# Substitutions in a minibinder against signal recognition particle 19 kDa protein

The target is the signal recognition particle 19 kDa protein of *Nematostella vectensis*.

Target sequence: MAVYLSDDPASKDRWVTVYPAYLNSRRTVCQGRRVPKAKAVDNPTVSEIRDICTSQNLSCELENNKFYPKESAKDVVCKGRVRIQLKNSDGTPVNADIPNRKALFCFLGEMIPKLKTRQTKTGQSDGNSSQQQAAASKKKKGKKAKGK

Starting binder sequence: QSFYELLKSDEARMIYDFLVEMMEEEREKYAKMSDDEILKEFREYDPSELFERVLKEAIRRFKQKLKAENQ

The two are predicted to dock like this:
């Protein structure tokens, strides 16, 4: 069956895809980063990207099972992607401050540090790193003090 | 043949492809900028020596393509 490509700029076919790697300050451009390092954030997640979109009333769709194509697949924090509507049907930007992909990526990098979950600080209230069911996280955490 | 040697690594090739894509997406903007202005803008992405070498070559080829199209 042929793929239907809508002429409507607002259709999901034309939404922009954002991978966490695009915004990650730990990545080089080769590893996927698409913003200047000063505008990047440490280990952004698809949930954070979606929360920014929701707060700005940008239509988006989170896809948890899609990895950045060049991802080594070892880092669960980069799992997933978000599809985001940038244009209305008449071709104008949904948000005038975000007219294209470059502006979107930089906007996300600017806003994620402002999320309340990032501003309350590290980390003792949330076992945030416990999200990973990856083998790395289950490796002996909290290793006992070597008592001896 | 330093250009071919520069782009032998996958890392350099990916940097080059990224830079070409970025410059072509805003072609008229970069066509009006000097080489130094373009260099300054993209240097903020990655300060590494490899990135800068690939960036200089990408700028040179972008400008050569523009000249060829005006003939």
């Amino acid at each position: 069956m042929a793929v239907y490509l809508s002429d409507d700029p607002a259709s999901k076919d034309r939404w922009v895809t954002v991978y966490p790697a695009y915004l990650n300050s730990r990545r080089t451009v080769c590893q996927g980063r698409r913003v200047p390092k000063a505008k990047a954030v440490d280990n952004p997640t698809v949930s954070e990207i979606r929360d920014i979109c929701t707060s700005q009333n940008l239509s988006c769709e989170l896809e948890n099972n899609k990895f950045y194509p060049k991802e080594s697949a070892k880092d669960v924090v980069c799992k997933g992607r978000v599809r985001i509507q940038l244009k209305n049907s008449d071709g104008t930007p949904v948000n005038a401050d975000i007219p294209n992909r470059k502006a979107l990526f930089c906007f996300l990098g600017e806003m994620i540090p402002k999320l309340k979950t990032r501003q309350t600080k590290t980390g003792q209230s949330d076992g945030n790193s416990s999200q990973q069911q990856a083998a790395a996280s289950k490796k002996k955490k909290g290793k006992k003090a070597k008592g001896k | 043949q330093s250009f071919y040697e520069l782009l032998k690594s996958d890392e350099a090739r990916m940097i080059y492809d990224f830079l070409v894509e970025m410059m072509e997406e805003e072609r008229e903007k970069y066509a009006k900028m000097s080489d130094d202005e373009i260099l300054k803008e993209f240097r903020e992405y990655d300060p590494s020596e490899l990135f800068e070498r690939v960036l200089k070559e990408a700028i040179r080829r972008f400008k050569q393509k523009l000249k060829a199209e005006n003939q």

All structures and outcomes here are computed predictions, not laboratory measurements.

## The patch around target Lys37

Changing binder Glu44 to Gln and Pro47 to Asp likely makes a far tighter binder than the starting design. Glu44 only grazes the target, whereas Gln44 rests against target Pro36 and forms a backbone-to-backbone hydrogen bond with target Lys37. In the adjoining binder loop, Asp47 makes a salt bridge to that lysine, which proline cannot do. Either substitution may supply the gain, and both carry forward in the incumbent, the best design so far.

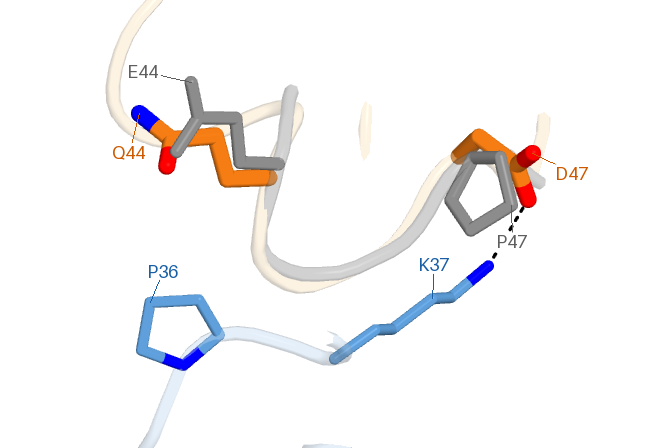
Glu44 to Gln and Pro47 to Asp beside target Pro36 and Lys37, with old side chains gray, new ones orange and target residues blue. Dashes in these pictures mark polar contacts in a single prediction; the text follows the consensus of the predictions, so the two can differ.

The next design tests Glu21 to Tyr, Gln44 to Phe and Tyr45 to Phe, which are predicted to hurt binding greatly. In the incumbent, Glu21 pairs with target Arg101, while Tyr45 lies along target Arg34, Val35 and Pro36 and makes a backbone hydrogen bond to target Arg33. The variant cannot be placed reliably, so its contacts are unknown.

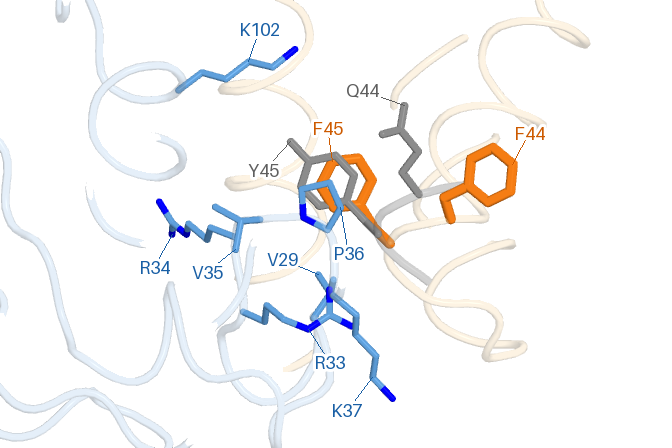
Tyr45 to Phe and Gln44 to Phe near target Arg33 through Lys37.

## The face formed by binder helices 2 and 3

The binder bearing Asp17 to Glu, Lys29 to Glu and Lys67 to Arg is expected to engage the target more tightly than the incumbent. Glu17, one carbon longer than aspartate, reaches target Lys70 to form a salt bridge. Glu29 has no stable partner here but removes a positive charge near target Lys102, plausibly easing repulsion. Binder position 67 stays out of contact, and binder Glu26 trades its bridge to target Lys102 for contact with target Asn100. This design becomes the incumbent.

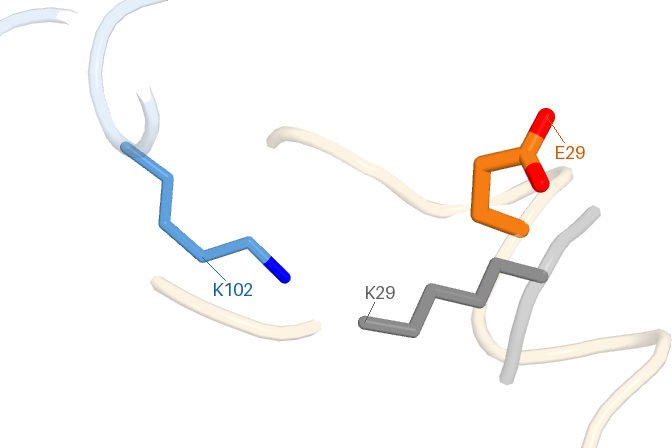
Lys29 to Glu near target Lys102.

With Phe18 to Trp, Tyr30 to Gln and Asp46 to Gln installed, the binder is predicted to be far inferior. Trp18 exchanges contact with target Arg34 for a hydrogen bond to the backbone of target Arg33, and Gln46 bonds to the backbone of target Val29. The losses apparently weigh more: binder positions 21, 26 and 30 give up their links to target Arg101, Asn100 and Lys102, respectively.

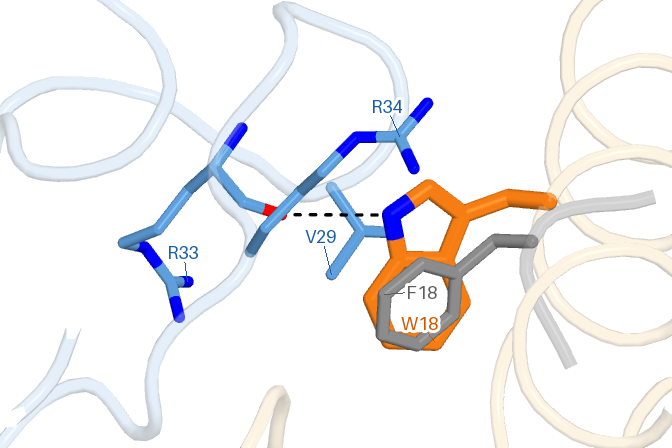
Phe18 to Trp beside target Val29, Arg33 and Arg34.

After Met14 to Phe, Glu17 to Asp and Gln44 to Glu, modelled binding is weaker. Phe14 spreads beyond target Cys30 to target Val29, Tyr68 and Lys70. However, the shorter Asp17 loses its salt bridge and Glu44 leaves target Pro36, so the added surface seems insufficient compensation.

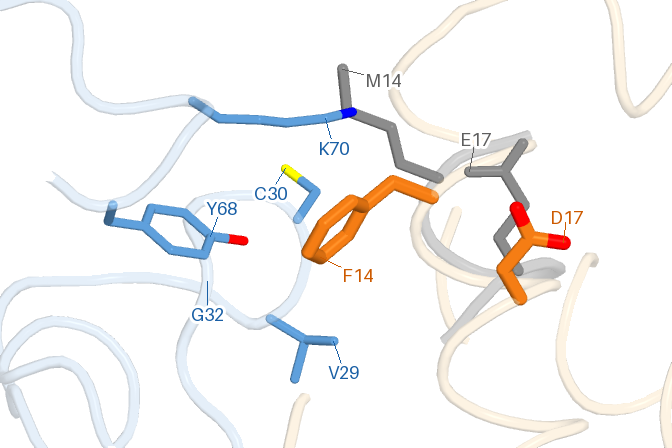
Met14 to Phe and Glu17 to Asp near target Val29, Cys30, Tyr68 and Lys70.

Combining Phe18 to Val, Glu25 to Trp and Glu26 to Ser likely makes the binder neither tighter nor looser. Val18 keeps the same partners, and Trp25 covers target Tyr22, Arg34, Arg101 and Phe105. That broad contact may offset the polar links lost at binder positions 21, 26 and 30. The incumbent stays.

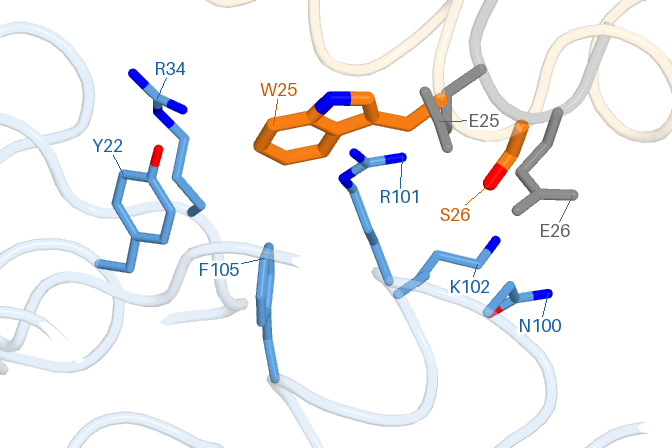
Glu25 to Trp and Glu26 to Ser among target Tyr22, Arg34, Asn100, Arg101, Lys102 and Phe105.

## Target Lys102 and Lys37

Tyr30 to Trp and Glu41 to Gln together hurt computed binding severely. Both original residues hold target Lys102, Tyr30 by a hydrogen bond and Glu41 by a salt bridge. Trp30 lacks the hydroxyl and merely brushes the lysine, while neutral Gln41 disengages, suggesting that this lysine is an important anchor.

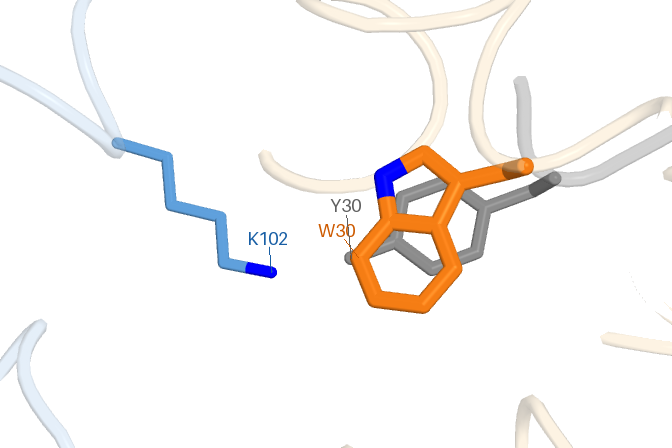
Tyr30 to Trp beside target Lys102.

The binder bearing Gln44 to Asp and Asp47 to Glu is predicted to hold the target far less tightly. Asp44 keeps the backbone hydrogen bond but leaves target Pro36, and Glu47 loses the bridge to target Lys37. Position 47 keeps its charge, so that bridge may depend on side-chain length.

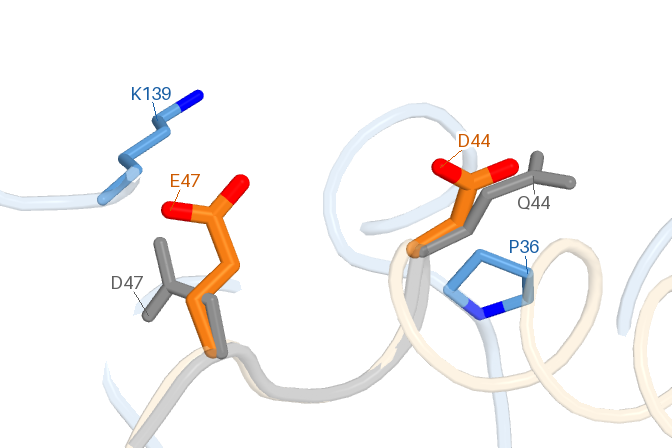
Gln44 to Asp and Asp47 to Glu with target Pro36 and Lys139, the old binder overlaid on the new pose.

## The surface around target Val29 and Arg34

With Glu11 to Tyr, Phe18 to Leu and Glu25 to Lys installed, an inferior binder is expected. Tyr11 settles against target Cys30, and Leu18 shifts there from target Val29 and Arg34. Lys25 puts a positive charge beside target Arg101, probably an unfavorable pairing, and binder Glu21 and Tyr30 lose their polar links.

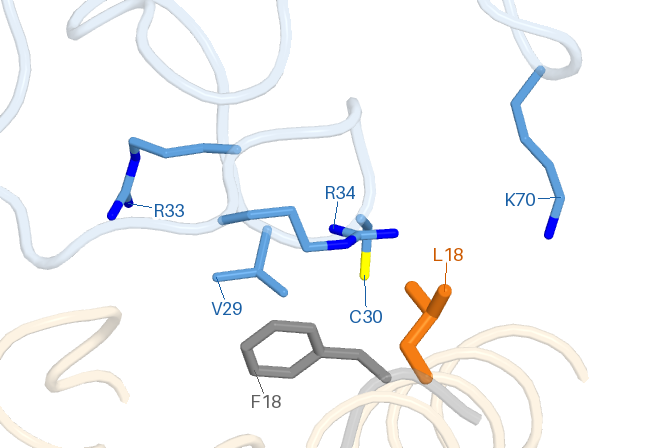
Phe18 to Leu near target Val29, Cys30 and Arg34.

Predicted binding after Phe18 to Trp, Tyr30 to Leu and Glu41 to Tyr is much weaker. Trp18 retains target Val29 and Arg34, so the cause may lie nearer target Lys102. Leu30 cannot hydrogen bond to it, and Tyr41 offers a hydrogen bond in place of a salt bridge. Binder Glu26 leaves target Asn100 to pair with the lysine, and binder Glu21 loses its bridge.

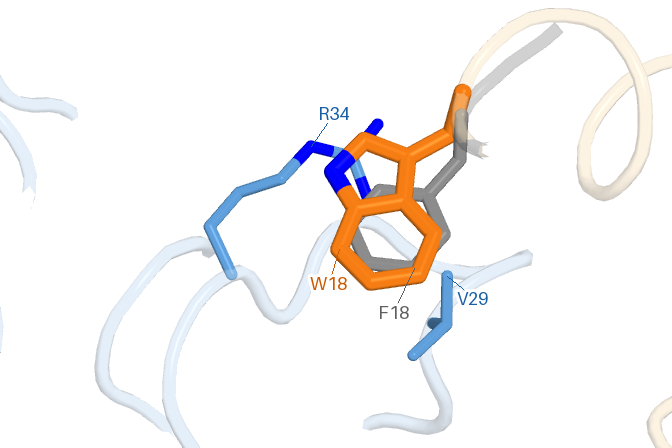
Phe18 to Trp with target Val29 and Arg34, the old binder overlaid on the new pose.

Introducing Glu25 to Arg, Gln44 to Arg and Tyr45 to Glu likely makes a far looser binder. No dependable bound arrangement emerges. Judging from the incumbent, the design adds positive charge near target Arg101 and Lys37 and removes the ring lying along target Arg34 through Pro36.

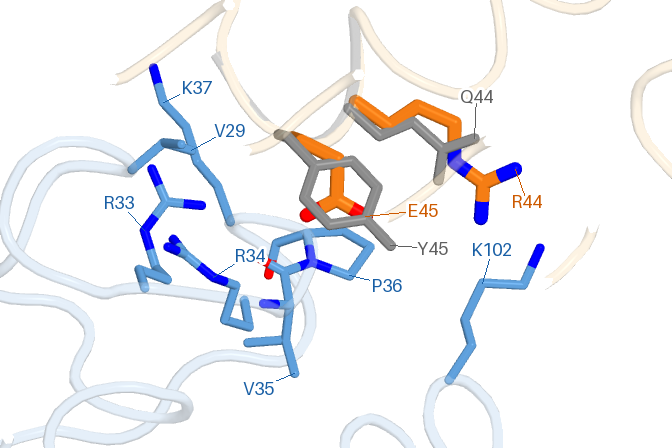
Tyr45 to Glu and Gln44 to Arg near target Arg33 through Lys37, the variant overlaid on the earlier pose.

Another design tests Glu21 to Met and Glu41 to Leu, which greatly hurt modelled binding. Neither hydrophobic replacement can keep the original salt bridge, to target Arg101 and Lys102 respectively. This is a plausible cause, although the variant's placement is uncertain.

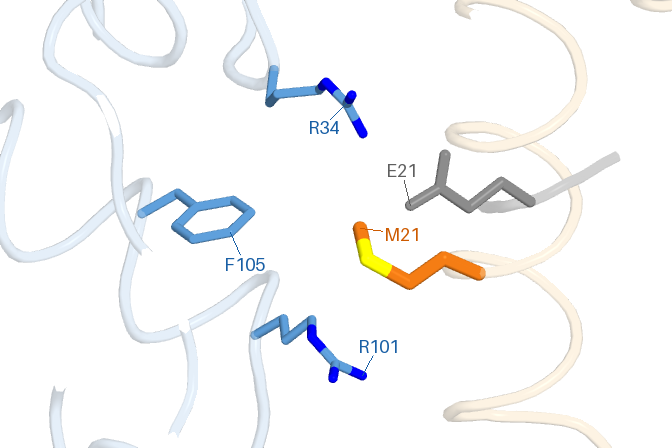
Glu21 to Met near target Arg34, Arg101 and Phe105.

The binder bearing Tyr30 to Trp, Tyr45 to Phe and Asp47 to Glu is expected to engage far less tightly. Each substitution looks conservative, yet together they alter partners of target Lys102 and of target Arg33 through Lys37. Without a trustworthy complex, contacts cannot explain the loss.

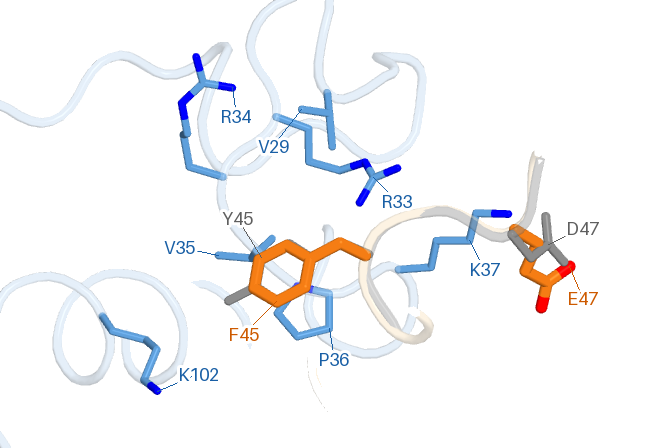
Tyr45 to Phe and Asp47 to Glu near target Arg33 through Lys37, the variant overlaid on the earlier pose.

With Phe18 to Tyr and Gln44 to Phe installed, the binder is predicted to be much poorer. Its position on the target is unresolved. An added hydroxyl near target Val29 and Arg34, or a bulky ring near target Pro36, could be responsible.

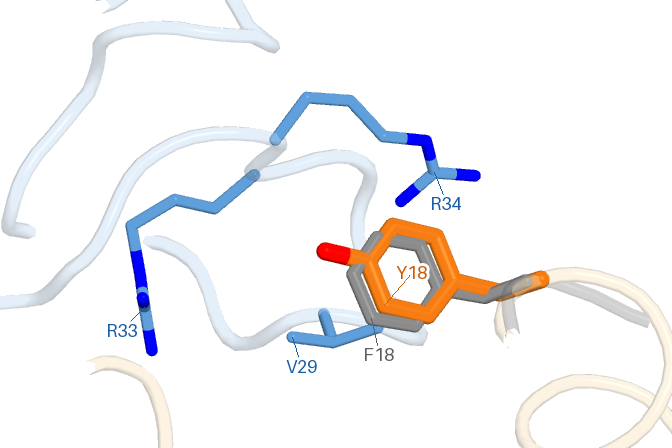
Phe18 to Tyr with target Val29, Arg33 and Arg34, the variant overlaid on the earlier pose.

## The patch from target Asn100 to Lys102

After Met14 to Ser, Glu26 to Asn and Asp36 to Glu, computed binding is stronger. Small Ser14 still touches target Cys30, and binder position 36 has no lasting contact before or after. Asn26, in a loop, keeps the hydrogen bond to target Asn100 and now leans against target Lys102. That fit may help, but its contribution is not isolated. Although binder Gln44 loses contact with target Pro36, this design becomes the incumbent.

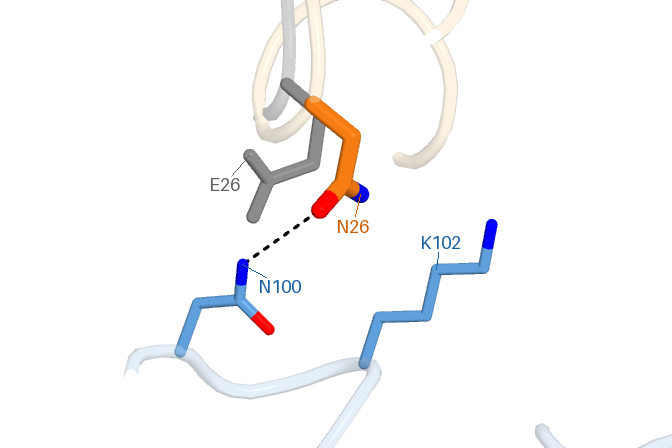
Glu26 to Asn beside target Asn100 and Lys102.

Changing Asn26 to Glu, Glu41 to Lys and Gln44 to Glu likely loosens binding greatly. Glu26 pairs with target Lys102, but binder positions 29, 30 and 41 all lose their links to it, including a salt bridge that Glu29 makes in the incumbent. Glu44 keeps its backbone bond, leaving the charge reversal at position 41 a reasonable suspect.

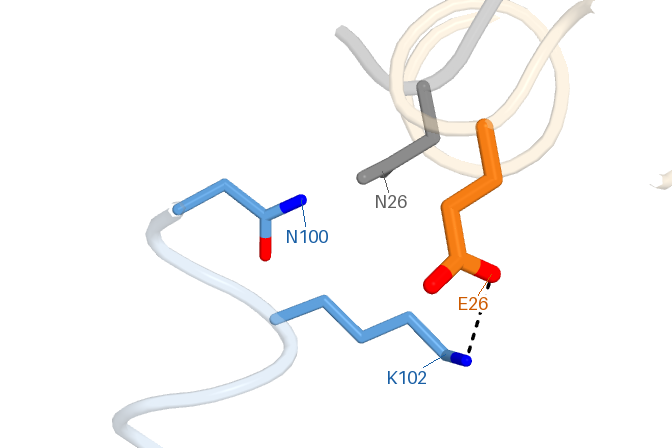
Asn26 to Glu beside target Asn100 and Lys102.

Glu25 to Trp, Tyr30 to Asp and Tyr45 to Leu together hurt predicted binding severely, and no reliable complex results. Trp25 is tolerated in an earlier design, which points tentatively to the loss of the tyrosines facing target Lys102 and Arg34 through Pro36.

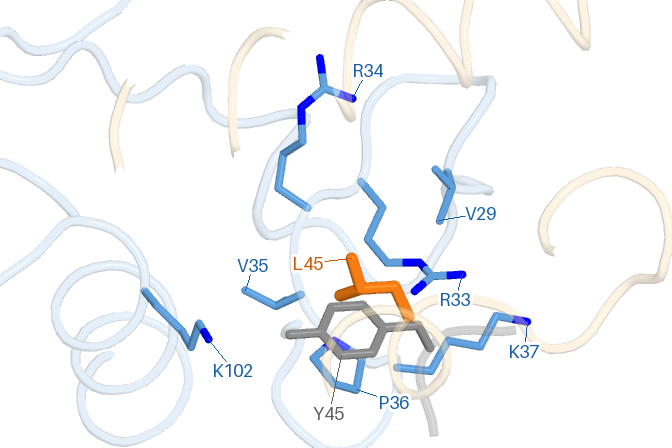
Tyr45 to Leu near target Arg33 through Lys37.

The binder bearing Glu17 to Asp, Glu25 to Ser and Glu29 to Gly is expected to engage far less tightly than the incumbent. The glutamates bridge to target Lys70, Arg101 and Lys102, respectively, and none of the shorter replacements maintains contact. Binder Asn26 also slips off target Lys102. Lost charge pairing is the probable explanation.

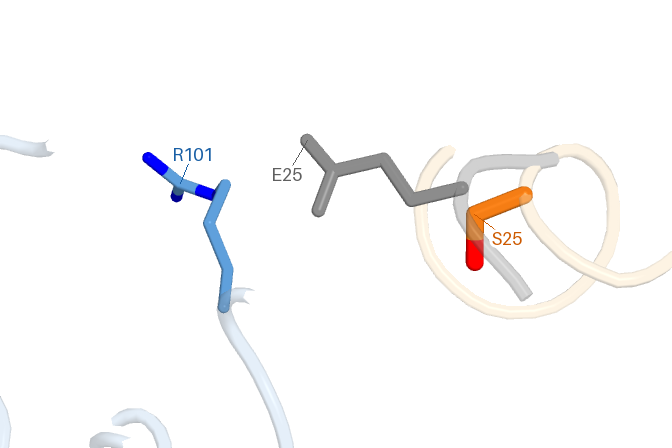
Glu25 to Ser near target Arg101.

## The whole interface

The best design overall is the incumbent completed by Met14 to Ser, Glu26 to Asn and Asp36 to Glu. It also inherits Glu17, Glu29, Gln44, Asp47 and Arg67. Its interface is modelled with confidence, and it is predicted to bind far better than the start.

Final binder sequence: QSFYELLKSDEARSIYEFLVEMMEENREEYAKMSDEEILKEFRQYDDSELFERVLKEAIRRFKQKLRAENQ

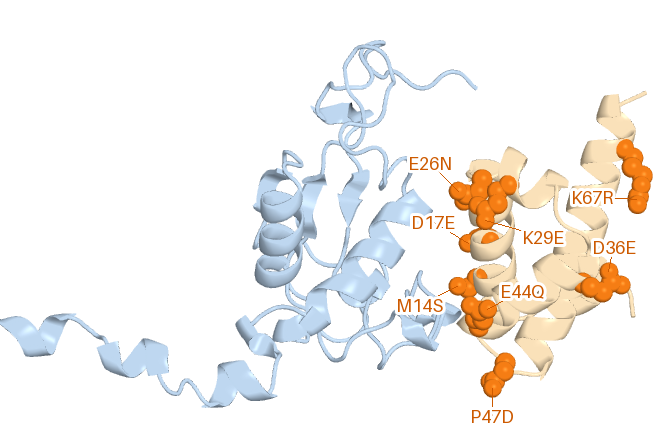
The final complex, with the target pale blue, the binder pale orange and side chains that differ from the start as orange spheres.

The predictions favor acidic binder side chains that meet the target's positive charges: Glu17 for target Lys70, Glu21 and Glu25 for target Arg101, Glu29 and Glu41 for target Lys102, and Asp47 for target Lys37. Length appears to matter, with glutamate preferred at 17 and aspartate at 47. Binder Asn26, Tyr30 and Gln44 add hydrogen bonds, while the rings of binder Phe18, Tyr45 and Phe51 cover target Val29 and Arg34 through Pro36.

Because the substitutions come in groups, individual preferences remain inferences. The predictions disfavor positive charge near target Arg101 or Lys102 and replacement of binder Tyr30, Glu41, Gln44 or Tyr45. They also show no gain from designs that add bulky contacts while giving up existing salt bridges.